A nanobody against a bacterial PAS fold-4 domain

Let us begin with a glutamate. It sits on a helix near the N-terminus of our target, a bacterial PAS fold-4 domain-containing protein, and our starting nanobody surrounds it with aromatic rings and a lysine. The structures here are computed rather than measured, so take every effect on binding as a prediction.

Here is the target: MIDEKVIEAFHIMWDSFPAPVRLIHKNKTVLAVNETAQSMGMKTEVPCFAIGTPEAHKGCMANEAITSNKAQVQHVGSEKIKYWLPVKDYPDVYVHYTITIDSAK

And here is the starting nanobody: EVQLVESGGGVVQPGRSLRLSCAASGFTLRYYDMSWVRQAPGKGLEWIGDIDRTGSTEYNPSLKSLVTISRDDSTNTLYLQMNSLRAEDTAIYYCAKKYFSGGEWETLWGKGTLVTVSS

This is the structural model for those sequences.
């Protein structure tokens, strides 16, 4: 069950985060994007199949995050860390973002 | 409860301007993209335009020069400014938002406000 409380809490907590963050339903529908993601052109009225290919979603930890109710963390090469975070009291959604470590700074 | 209530409609003469309001309650407007849509008598729904959380707008190309959408998040109110009104602009005007239910996006419509352009 998704209500306005989780949408608004997501924005309160994540809009200022400097990387794109998405609130996603377990059926892979994007429910909200933070301000950074929106500035990059990401939208909530997403025709979900337009985000990458099925092959690009291999290795996704979303189902594990939801079923275990524990954060999932995946290192991708030496420069990226992906996170899938369950949301307390909202078992049908998770927060997803990627941190890119810029070694050239 | 989530509600959208439009106001500001009425009978106006051709060539005049009119501003419609959409009062939002039960949610914080600041976090949502919003739309205006209209339905003329005997016609289907016609999209007027969208405004996103940042204030960026997109309009139906056929109406772009005649309408302006704005938002005042501090009063939880969405606006539609219409200029140079014509008889063909007679319609019920609705604001709308998306919400997620049953695994899908659905549309919440306001109650609508009637604009009649008549001499």
């Amino acid at each position: 069950m998704i209500d306005e409380k989780v949408i608004e809490a997501f924005h309160i907590m994540w809009d200022s985060f400097p990387a794109p963050v998405r609130l996603i339903h377990k059926n892979k529908t994007v429910l909200a994007v933070n301000e950074t993601a929106q500035s990059m052109g990401m939208k909530t009225e997403v025709p979900c199949f337009a985000i990458g290919t099925p092959e690009a979603h291999k290795g996704c930890m979303a189902n594990e995050a939801i079923t275990s109710n524990k954060a999932q963390v995946q290192h991708v090469g030496s420069e990226k860390i992906k996170y899938w975070l369950p949301v307390k009291d909202y078992p049908d959604v998770y927060v997803h973002y990627t941190i890119t470590i810029d070694s050239a700074k | 409860e989530v509600q959208l209530v439009e106001s500001g409609g009425g009978v106006v003469q051709p060539g005049r301007s009119l501003r419609l309001s959409c009062a939002a309650s039960g949610f914080t407007l600041r976090y949502y993209d919003m739309s205006w849509v209209r339905q003329a008598p005997g016609k289907g729904l016609e999209w007027i335009g969208d405004i996103d959380r940042t204030g960026s707008t997109e309009y139906n190309p056929s109406l772009k020069s005649l309408v302006t959408i704005s938002r005042d998040d501090s009063t939880n109110t969405l606006y539609l400014q219409m200029n140079s009104l014509r008889a063909e602009d007679t319609a019920i005007y609705y604001c709308a938002k998306k919400y997620f239910s049953g695994g899908e996006w659905e549309t919440l419509w306001g109650k609508g406000t009637l604009v009649t352009v008549s001499s």

Numbering runs sequentially along each chain, with no antibody scheme. Our glutamate is target E4, met by binder F27, Y32 and K97. Further along that helix, binder T28 hydrogen-bonds to target E8, and binder Y31 lies against target E8 and H11. CDR2 reaches toward target D15 and Q38, while CDR3 covers target H25, T29 and L31. Each candidate is made from the best design so far, the incumbent, and compared with it.

We start with R53→H in CDR2, and predicted affinity is lower. The arginine forms a salt bridge with target D15, hydrogen-bonds to target Q38 and the V33 backbone, and leans on H11. The histidine variant cannot be placed reliably, so we can only infer that a shorter, mostly neutral side chain fails to replace that network.

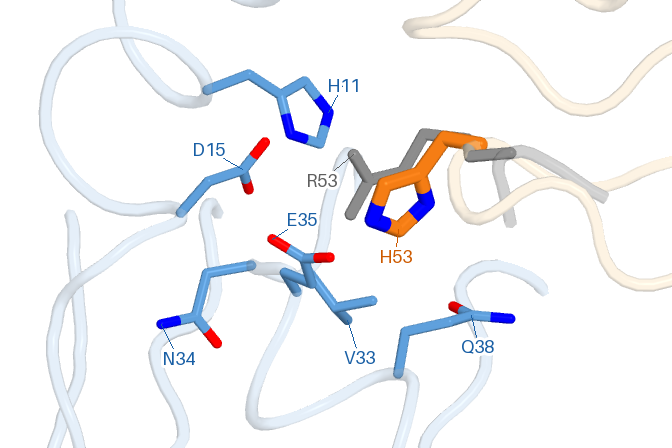
Binder R53→H is shown near target H11, D15, V33 and Q38, with the old side chain in gray, the new one in orange and target residues in blue. Here and below, any dashes link polar atoms that lie close in one sampled model; the text counts only contacts that most of the models share.

Next comes F100→R in CDR3, which is expected to hurt. The phenylalanine rests on target H25, T29 and L31. With arginine, the binding geometry is uncertain. A flexible, charged side chain is plausibly a poor substitute for a flat ring on this largely uncharged patch.

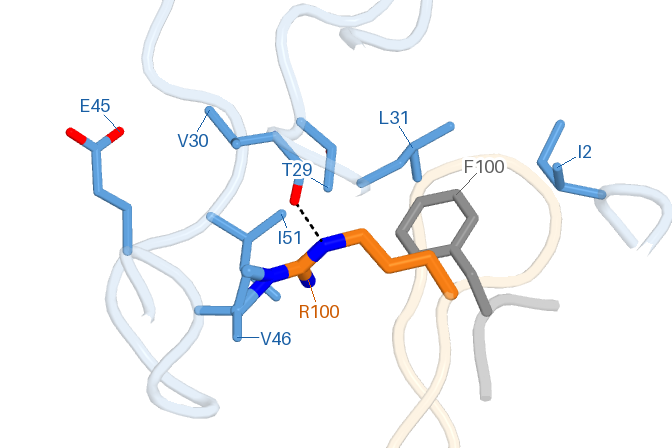
Binder F100→R is shown with target residues including I2, T29, V30 and L31.

Now we combine Y32→F, R53→Y and T54→L, and the modelled interface improves. Binder F32 gives up a hydrogen bond to target E4, but keeps contact with E4 and I7 and adds E8. Binder Y53 trades the salt bridge for a ring lying against target H11, E35 and Q38, with hydrogen bonds to the V33 and E35 backbones. Binder L54 settles against target E35 and Q38, where threonine only grazed Q38. Elsewhere, binder Y31 picks up target I12, and binder F100 picks up target I2. Broader packing may outweigh the lost polar bonds, though we cannot credit any single mutation. All three go forward in the new incumbent.

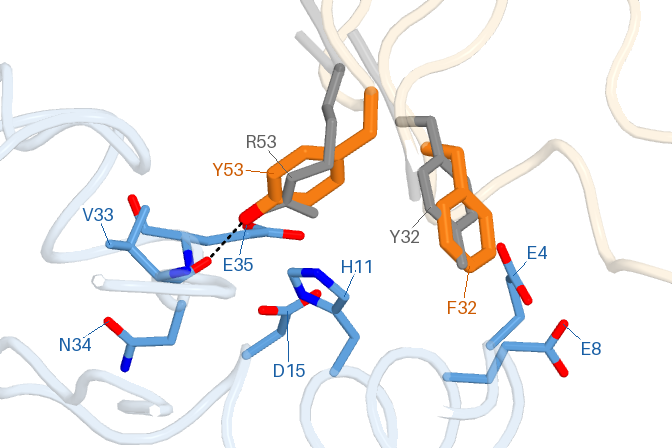
Binder R53→Y and Y32→F are shown with target E4, E8, H11, D15, V33 and E35.

With L54→Y, the modelled interaction gets weaker. The tyrosine meets the same target residues as the leucine, E35 and Q38, and binder S101 even gains contact with target M1. The contacts do not explain this result. Leucine stays.

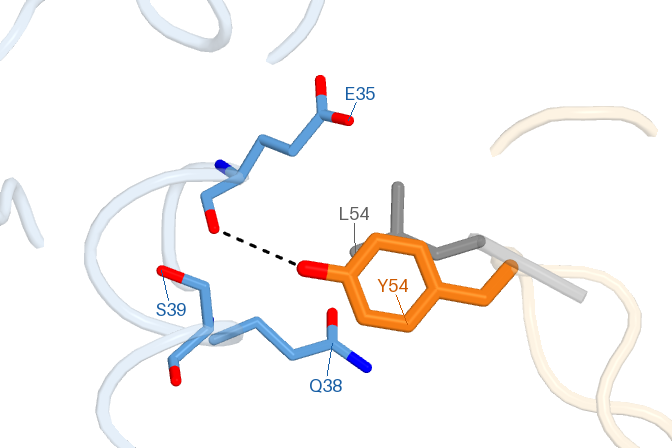
Binder L54→Y is shown beside target E35, Q38 and S39.

The next candidate pairs S56→G with Y99→V, and its predicted affinity is higher. Binder position 56 has no lasting contact before or after. At position 99, tyrosine brushes target E4, and valine brushes M1 and E4. Binder S101 gains target M1, while binder K97 and W105 lose their packing against target E4 and T29, respectively. None of this clearly accounts for the gain, which may come from how the loops sit. We carry both mutations forward. In this incumbent, binder Y53 lies against target H11 and D15, hydrogen-bonding to D15 and the E35 backbone.

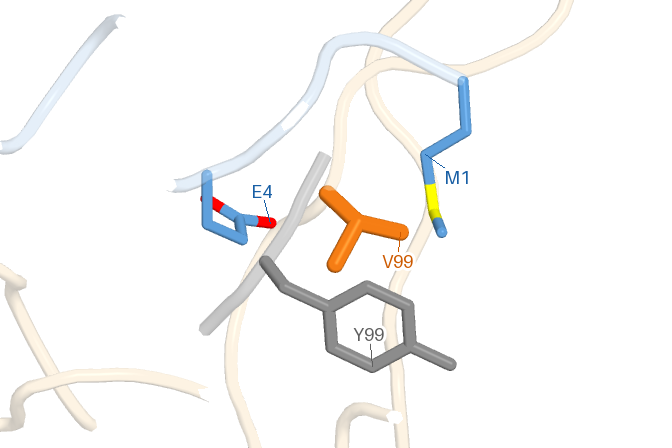
Binder Y99→V is shown near target M1 and E4.

Take F32→N, D33→E and Y53→F together, and the modelled interface deteriorates. Binder N32 hardly reaches target E4, where phenylalanine covered E4, I7 and E8. Binder E33 brings its negative charge close to target E45. Binder F53 still makes broad contact, from target H11 to Q38, but has no hydroxyl for the hydrogen bonds. Lost packing, repulsion and lost bonds could each contribute.

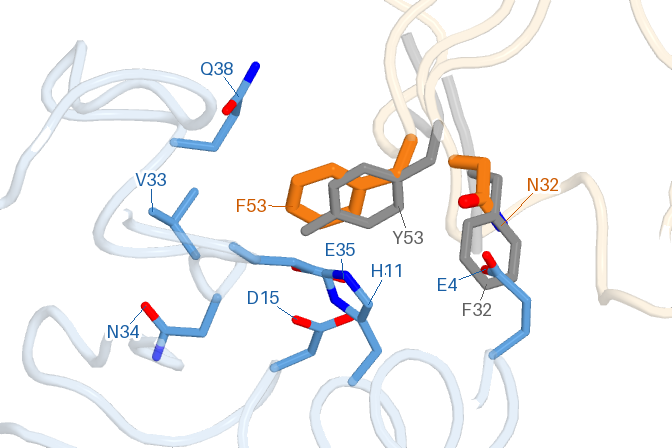
Binder Y53→F and F32→N are shown with target E4, H11, D15, E35 and Q38.

What about Y31→R with D33→Q? The pair is expected to hurt. Binder R31 keeps contact with target E8 and H11 but loses I12, and it forms no salt bridge despite the nearby acid. Binder position 33 goes from skimming target T44 to having no regular partner. Losing the ring's contact with a hydrophobic residue is a reasonable explanation, although the two mutations are not separated.

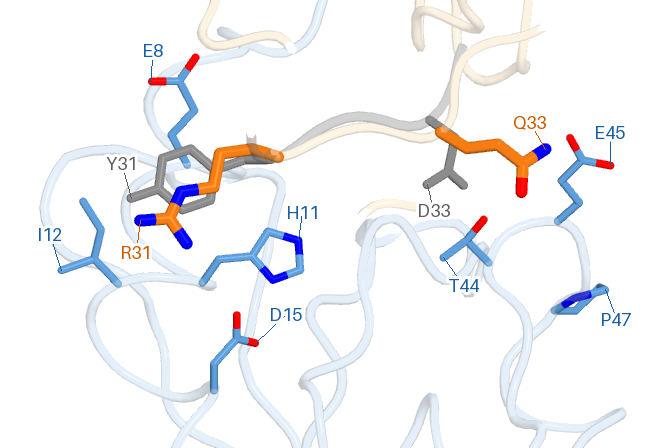
Binder Y31→R and D33→Q are shown with target E8, H11, I12, T44 and E45.

We turn to F32→Y, L54→G and S101→Y, where predicted affinity is much lower. Binder Y32 recovers its hydrogen bond to target E4 and keeps its packing, and binder Y101 touches target M1 as serine did. Glycine at 54, however, leaves nothing to rest on target E35 and Q38, and the neighbouring binder Y53 shifts its packing from target D15 to Q38. The clearest loss is in CDR2, but the other mutations may share the cost.

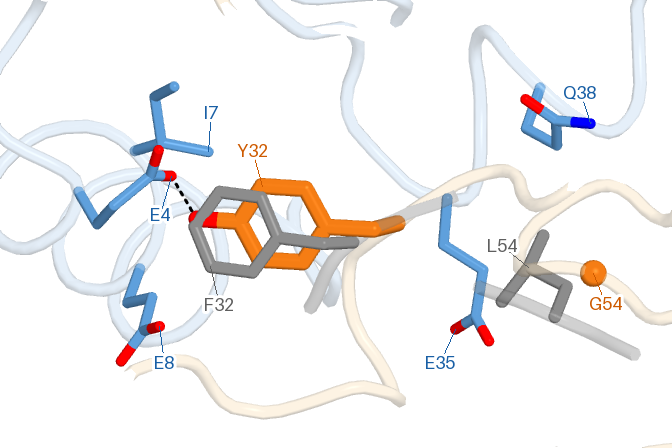
Binder F32→Y and L54→G are shown with target E4, I7, E8, E35 and Q38.

With Y31→G, Y53→R and E58→N, the modelled interaction gets far weaker. No dependable arrangement of the complex emerges, so we reason from what is removed. Binder Y31 covered target E8, H11 and I12, binder Y53 engaged target H11, D15 and E35, and binder E58 had no stable partner. Taking both rings away from target H11 at once probably matters.

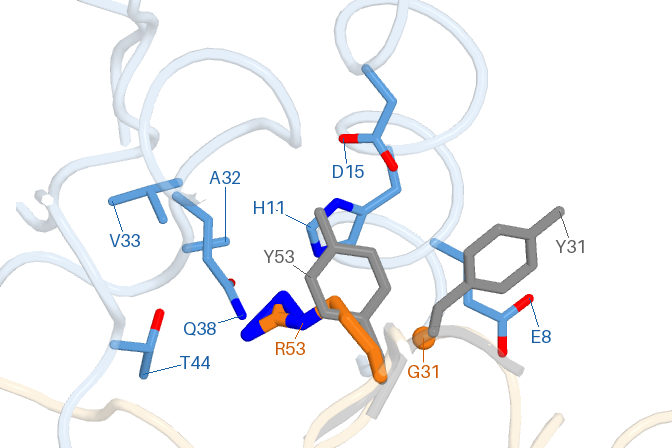
Binder Y53→R and Y31→G are shown with the variant laid onto the earlier design's pose, near target E8, H11, D15 and Q38.

Now consider F32→H with Y53→R. The modelled interface deteriorates. Arginine regains its original salt bridge to target D15 and its hydrogen bonds to V33 and Q38, while binder H32 keeps target E4 and I7 but loses E8. The more polar ring may suit the helix less well, or arginine may fit less well than tyrosine. Either way, restoring a salt bridge does not guarantee a gain.

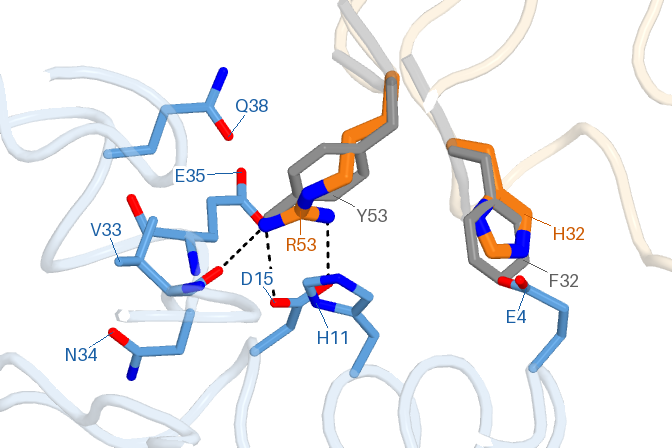
Binder Y53→R and F32→H are shown with target E4, H11, D15, V33 and Q38.

The combination Y31→T, S35→V and F100→T is expected to hurt a great deal. Its placement on the target is too uncertain for us to read new contacts. Small threonines replace both the ring on target E8, H11 and I12 and the ring on target I2, H25, T29 and L31, which likely strips packing from both sides of the site. Binder S35 had no consistent contact, though an indirect effect is possible.

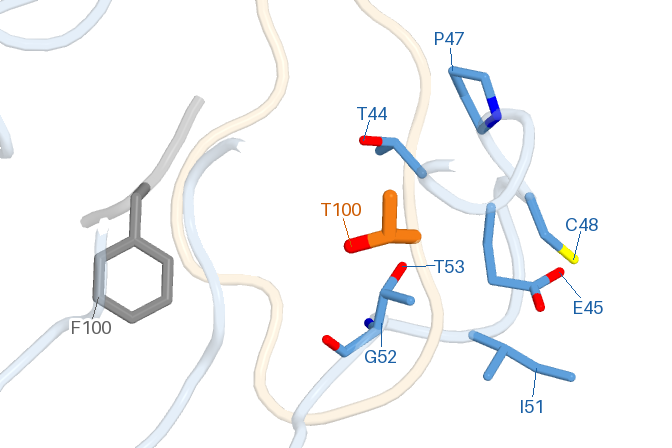
Binder F100→T is shown with the variant laid onto the earlier design's pose, with target residues including T44, E45, P47 and I51.

Next is S101→R alone, and the modelled interaction gets stronger. Serine lay against target M1, whereas arginine forms a salt bridge with target E4, joining binder K97. Binder V2 and K97 also gain packing against that glutamate, while a backbone hydrogen bond between binder F100 and target I2 disappears. Added positive charge beside an acid is the natural explanation. This candidate becomes the incumbent.

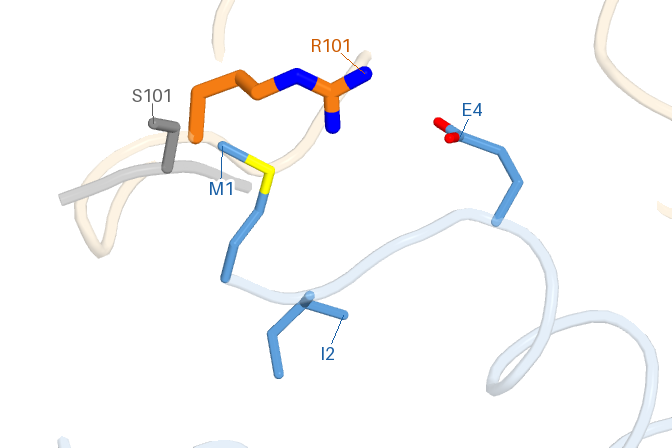
Binder S101→R is shown beside target M1, I2 and E4.

E58→N on its own leaves predicted affinity about the same. Neither side chain holds on to the target, which suggests that this mutation was a bystander when it accompanied Y31→G and Y53→R. We keep the incumbent.

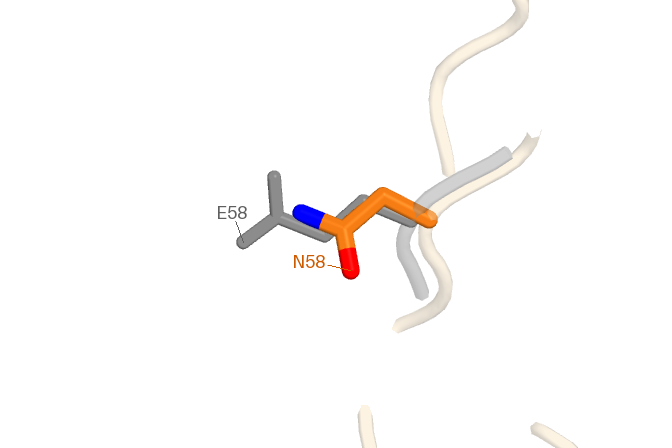
Binder E58→N is shown, with no target residue close enough to draw.

With M34→L in CDR1, the modelled interaction is essentially unchanged. This position usually points into the nanobody core, and neither residue engages the target. The salt bridge from binder R101 to target E4 drops out with no evident cost, so we should be wary of crediting the arginine's benefit to that bond alone. Methionine stays.

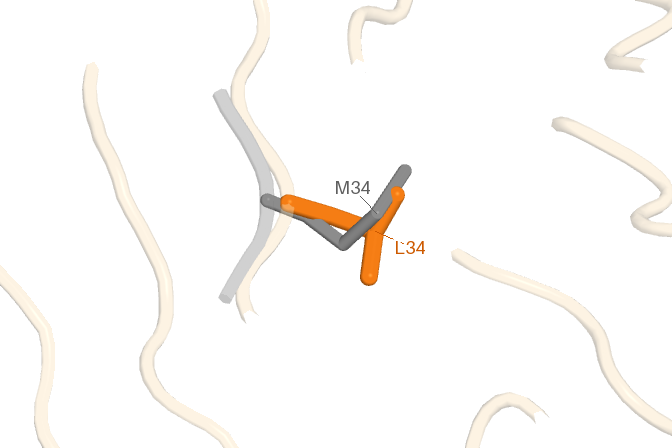
Binder M34→L is shown, with no target residue near enough to appear.

Pair F32→M with F100→Y, and the modelled interface deteriorates sharply. Binder M32 keeps target E4 and I7 but loses E8. Binder Y100 holds target H25, T29 and L31, adds a hydrogen bond to N27, and exchanges packing on I2 for a backbone hydrogen bond. Meanwhile, target E4 loses both binder V2 and its salt bridge with binder R101. The new bonds apparently fail to compensate for a looser fit along the helix, though either mutation could be responsible.

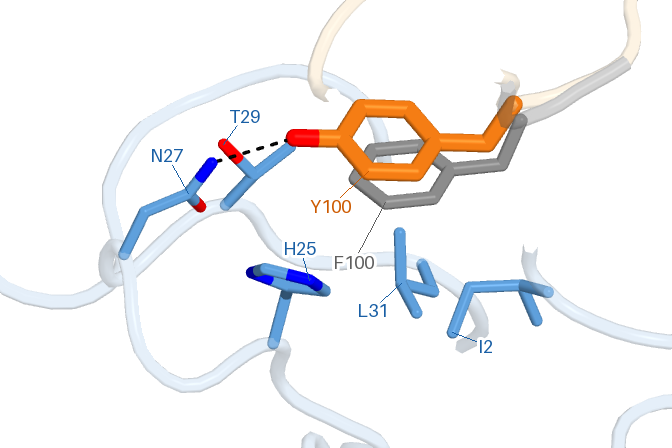
Binder F100→Y is shown with target I2, H25, N27, T29 and L31.

For F27→Y, Y53→A and F100→Y, predicted affinity is far lower. Binder Y27 still meets target E4, and binder Y100 keeps its packing while bonding to target N27. Alanine at 53 abandons target H11, D15 and the E35 backbone, and only skims Q38. That is the obvious suspect, but F100→Y now appears in two large losses, so we cannot clear it.

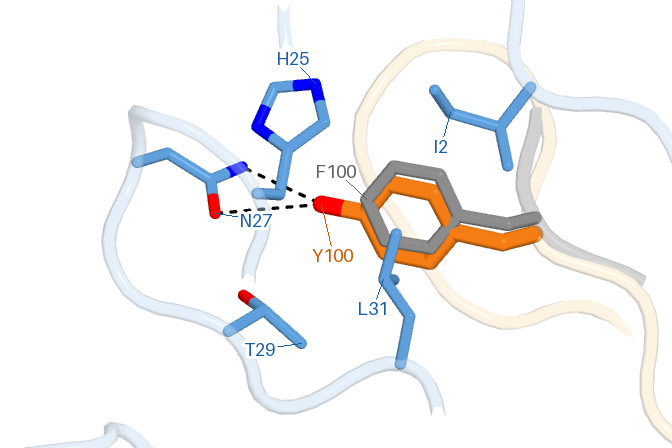
Binder F100→Y is shown in this candidate beside target I2, H25, N27, T29 and L31.

The single mutation F27→H is expected to hurt badly. Phenylalanine presses against target E4, which histidine scarcely reaches. The effect spreads: binder V2 and K97 lose their packing on E4, and binder T28 trades its side-chain hydrogen bond to target E8 for simple contact. We can infer that this hydrophobic ring helps position CDR1 and its neighbours.

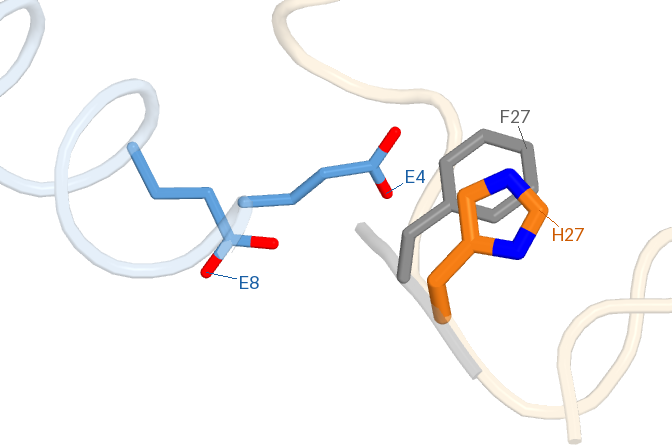
Binder F27→H is shown near target E4 and E8.

With Y31→F, R101→Y and G103→V, the modelled interaction gets much weaker. Binder F31 retains target E8, H11 and I12, and binder V103 retains the backbone hydrogen bond to target N27. Binder Y101 lies against target M1, the salt bridge is gone, and binder V2 and K97 no longer pack against target E4. Loosening around the glutamate may contribute, as may the missing hydroxyl at 31 or a stiffer loop at 103.

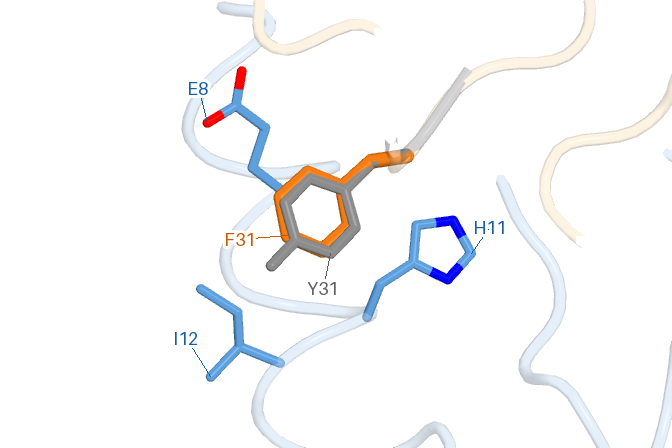
Binder Y31→F is shown with target E8, H11 and I12.

Our best design overall is therefore the incumbent established by S101→R, which also carries Y32→F, R53→Y, T54→L, S56→G and Y99→V. Its predicted affinity is far higher than that of the starting nanobody, and its interface is modelled with moderate confidence.

Here is its sequence: EVQLVESGGGVVQPGRSLRLSCAASGFTLRYFDMSWVRQAPGKGLEWIGDIDYLGGTEYNPSLKSLVTISRDDSTNTLYLQMNSLRAEDTAIYYCAKKVFRGGEWETLWGKGTLVTVSS

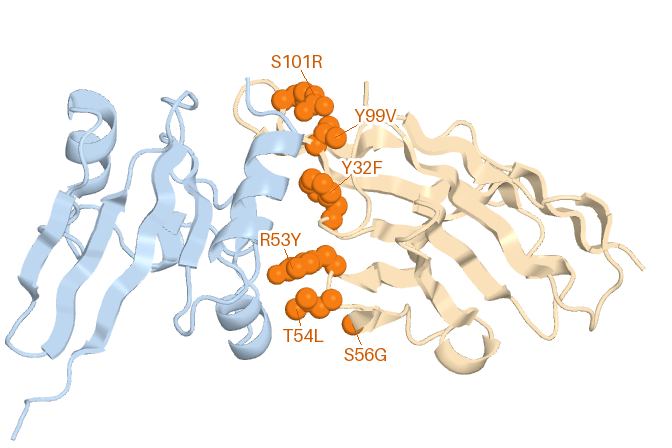
The whole final complex is shown with the target in pale blue, the binder in pale orange and the side chains that differ from the start as orange spheres.

So what does this target want from a binder? The predictions favor enclosing target E4 with positive charge from binder K97 and R101 and nonpolar surface from binder V2, F27 and F32. Along the same helix, they favor a hydrogen bond from binder T28 to target E8, and a tyrosine at binder 31 that reaches target I12. In CDR2, they favor a tyrosine at 53, which both packs and hydrogen-bonds around target H11 and D15, with a leucine at 54 against target E35 and Q38. In CDR3, they favor phenylalanine at 100 over target I2, H25, T29 and L31.

Single mutations argue against histidine at binder 27 or 53, tyrosine at 54 and arginine at 100. With less certainty, the combinations argue against shrinking binder 31, 32, 53, 54 or 100, adding a hydroxyl at 100, or extending an acid from 33 toward target E45. Across this site, the predictions favor keeping the packing intact over trading it for an extra polar bond.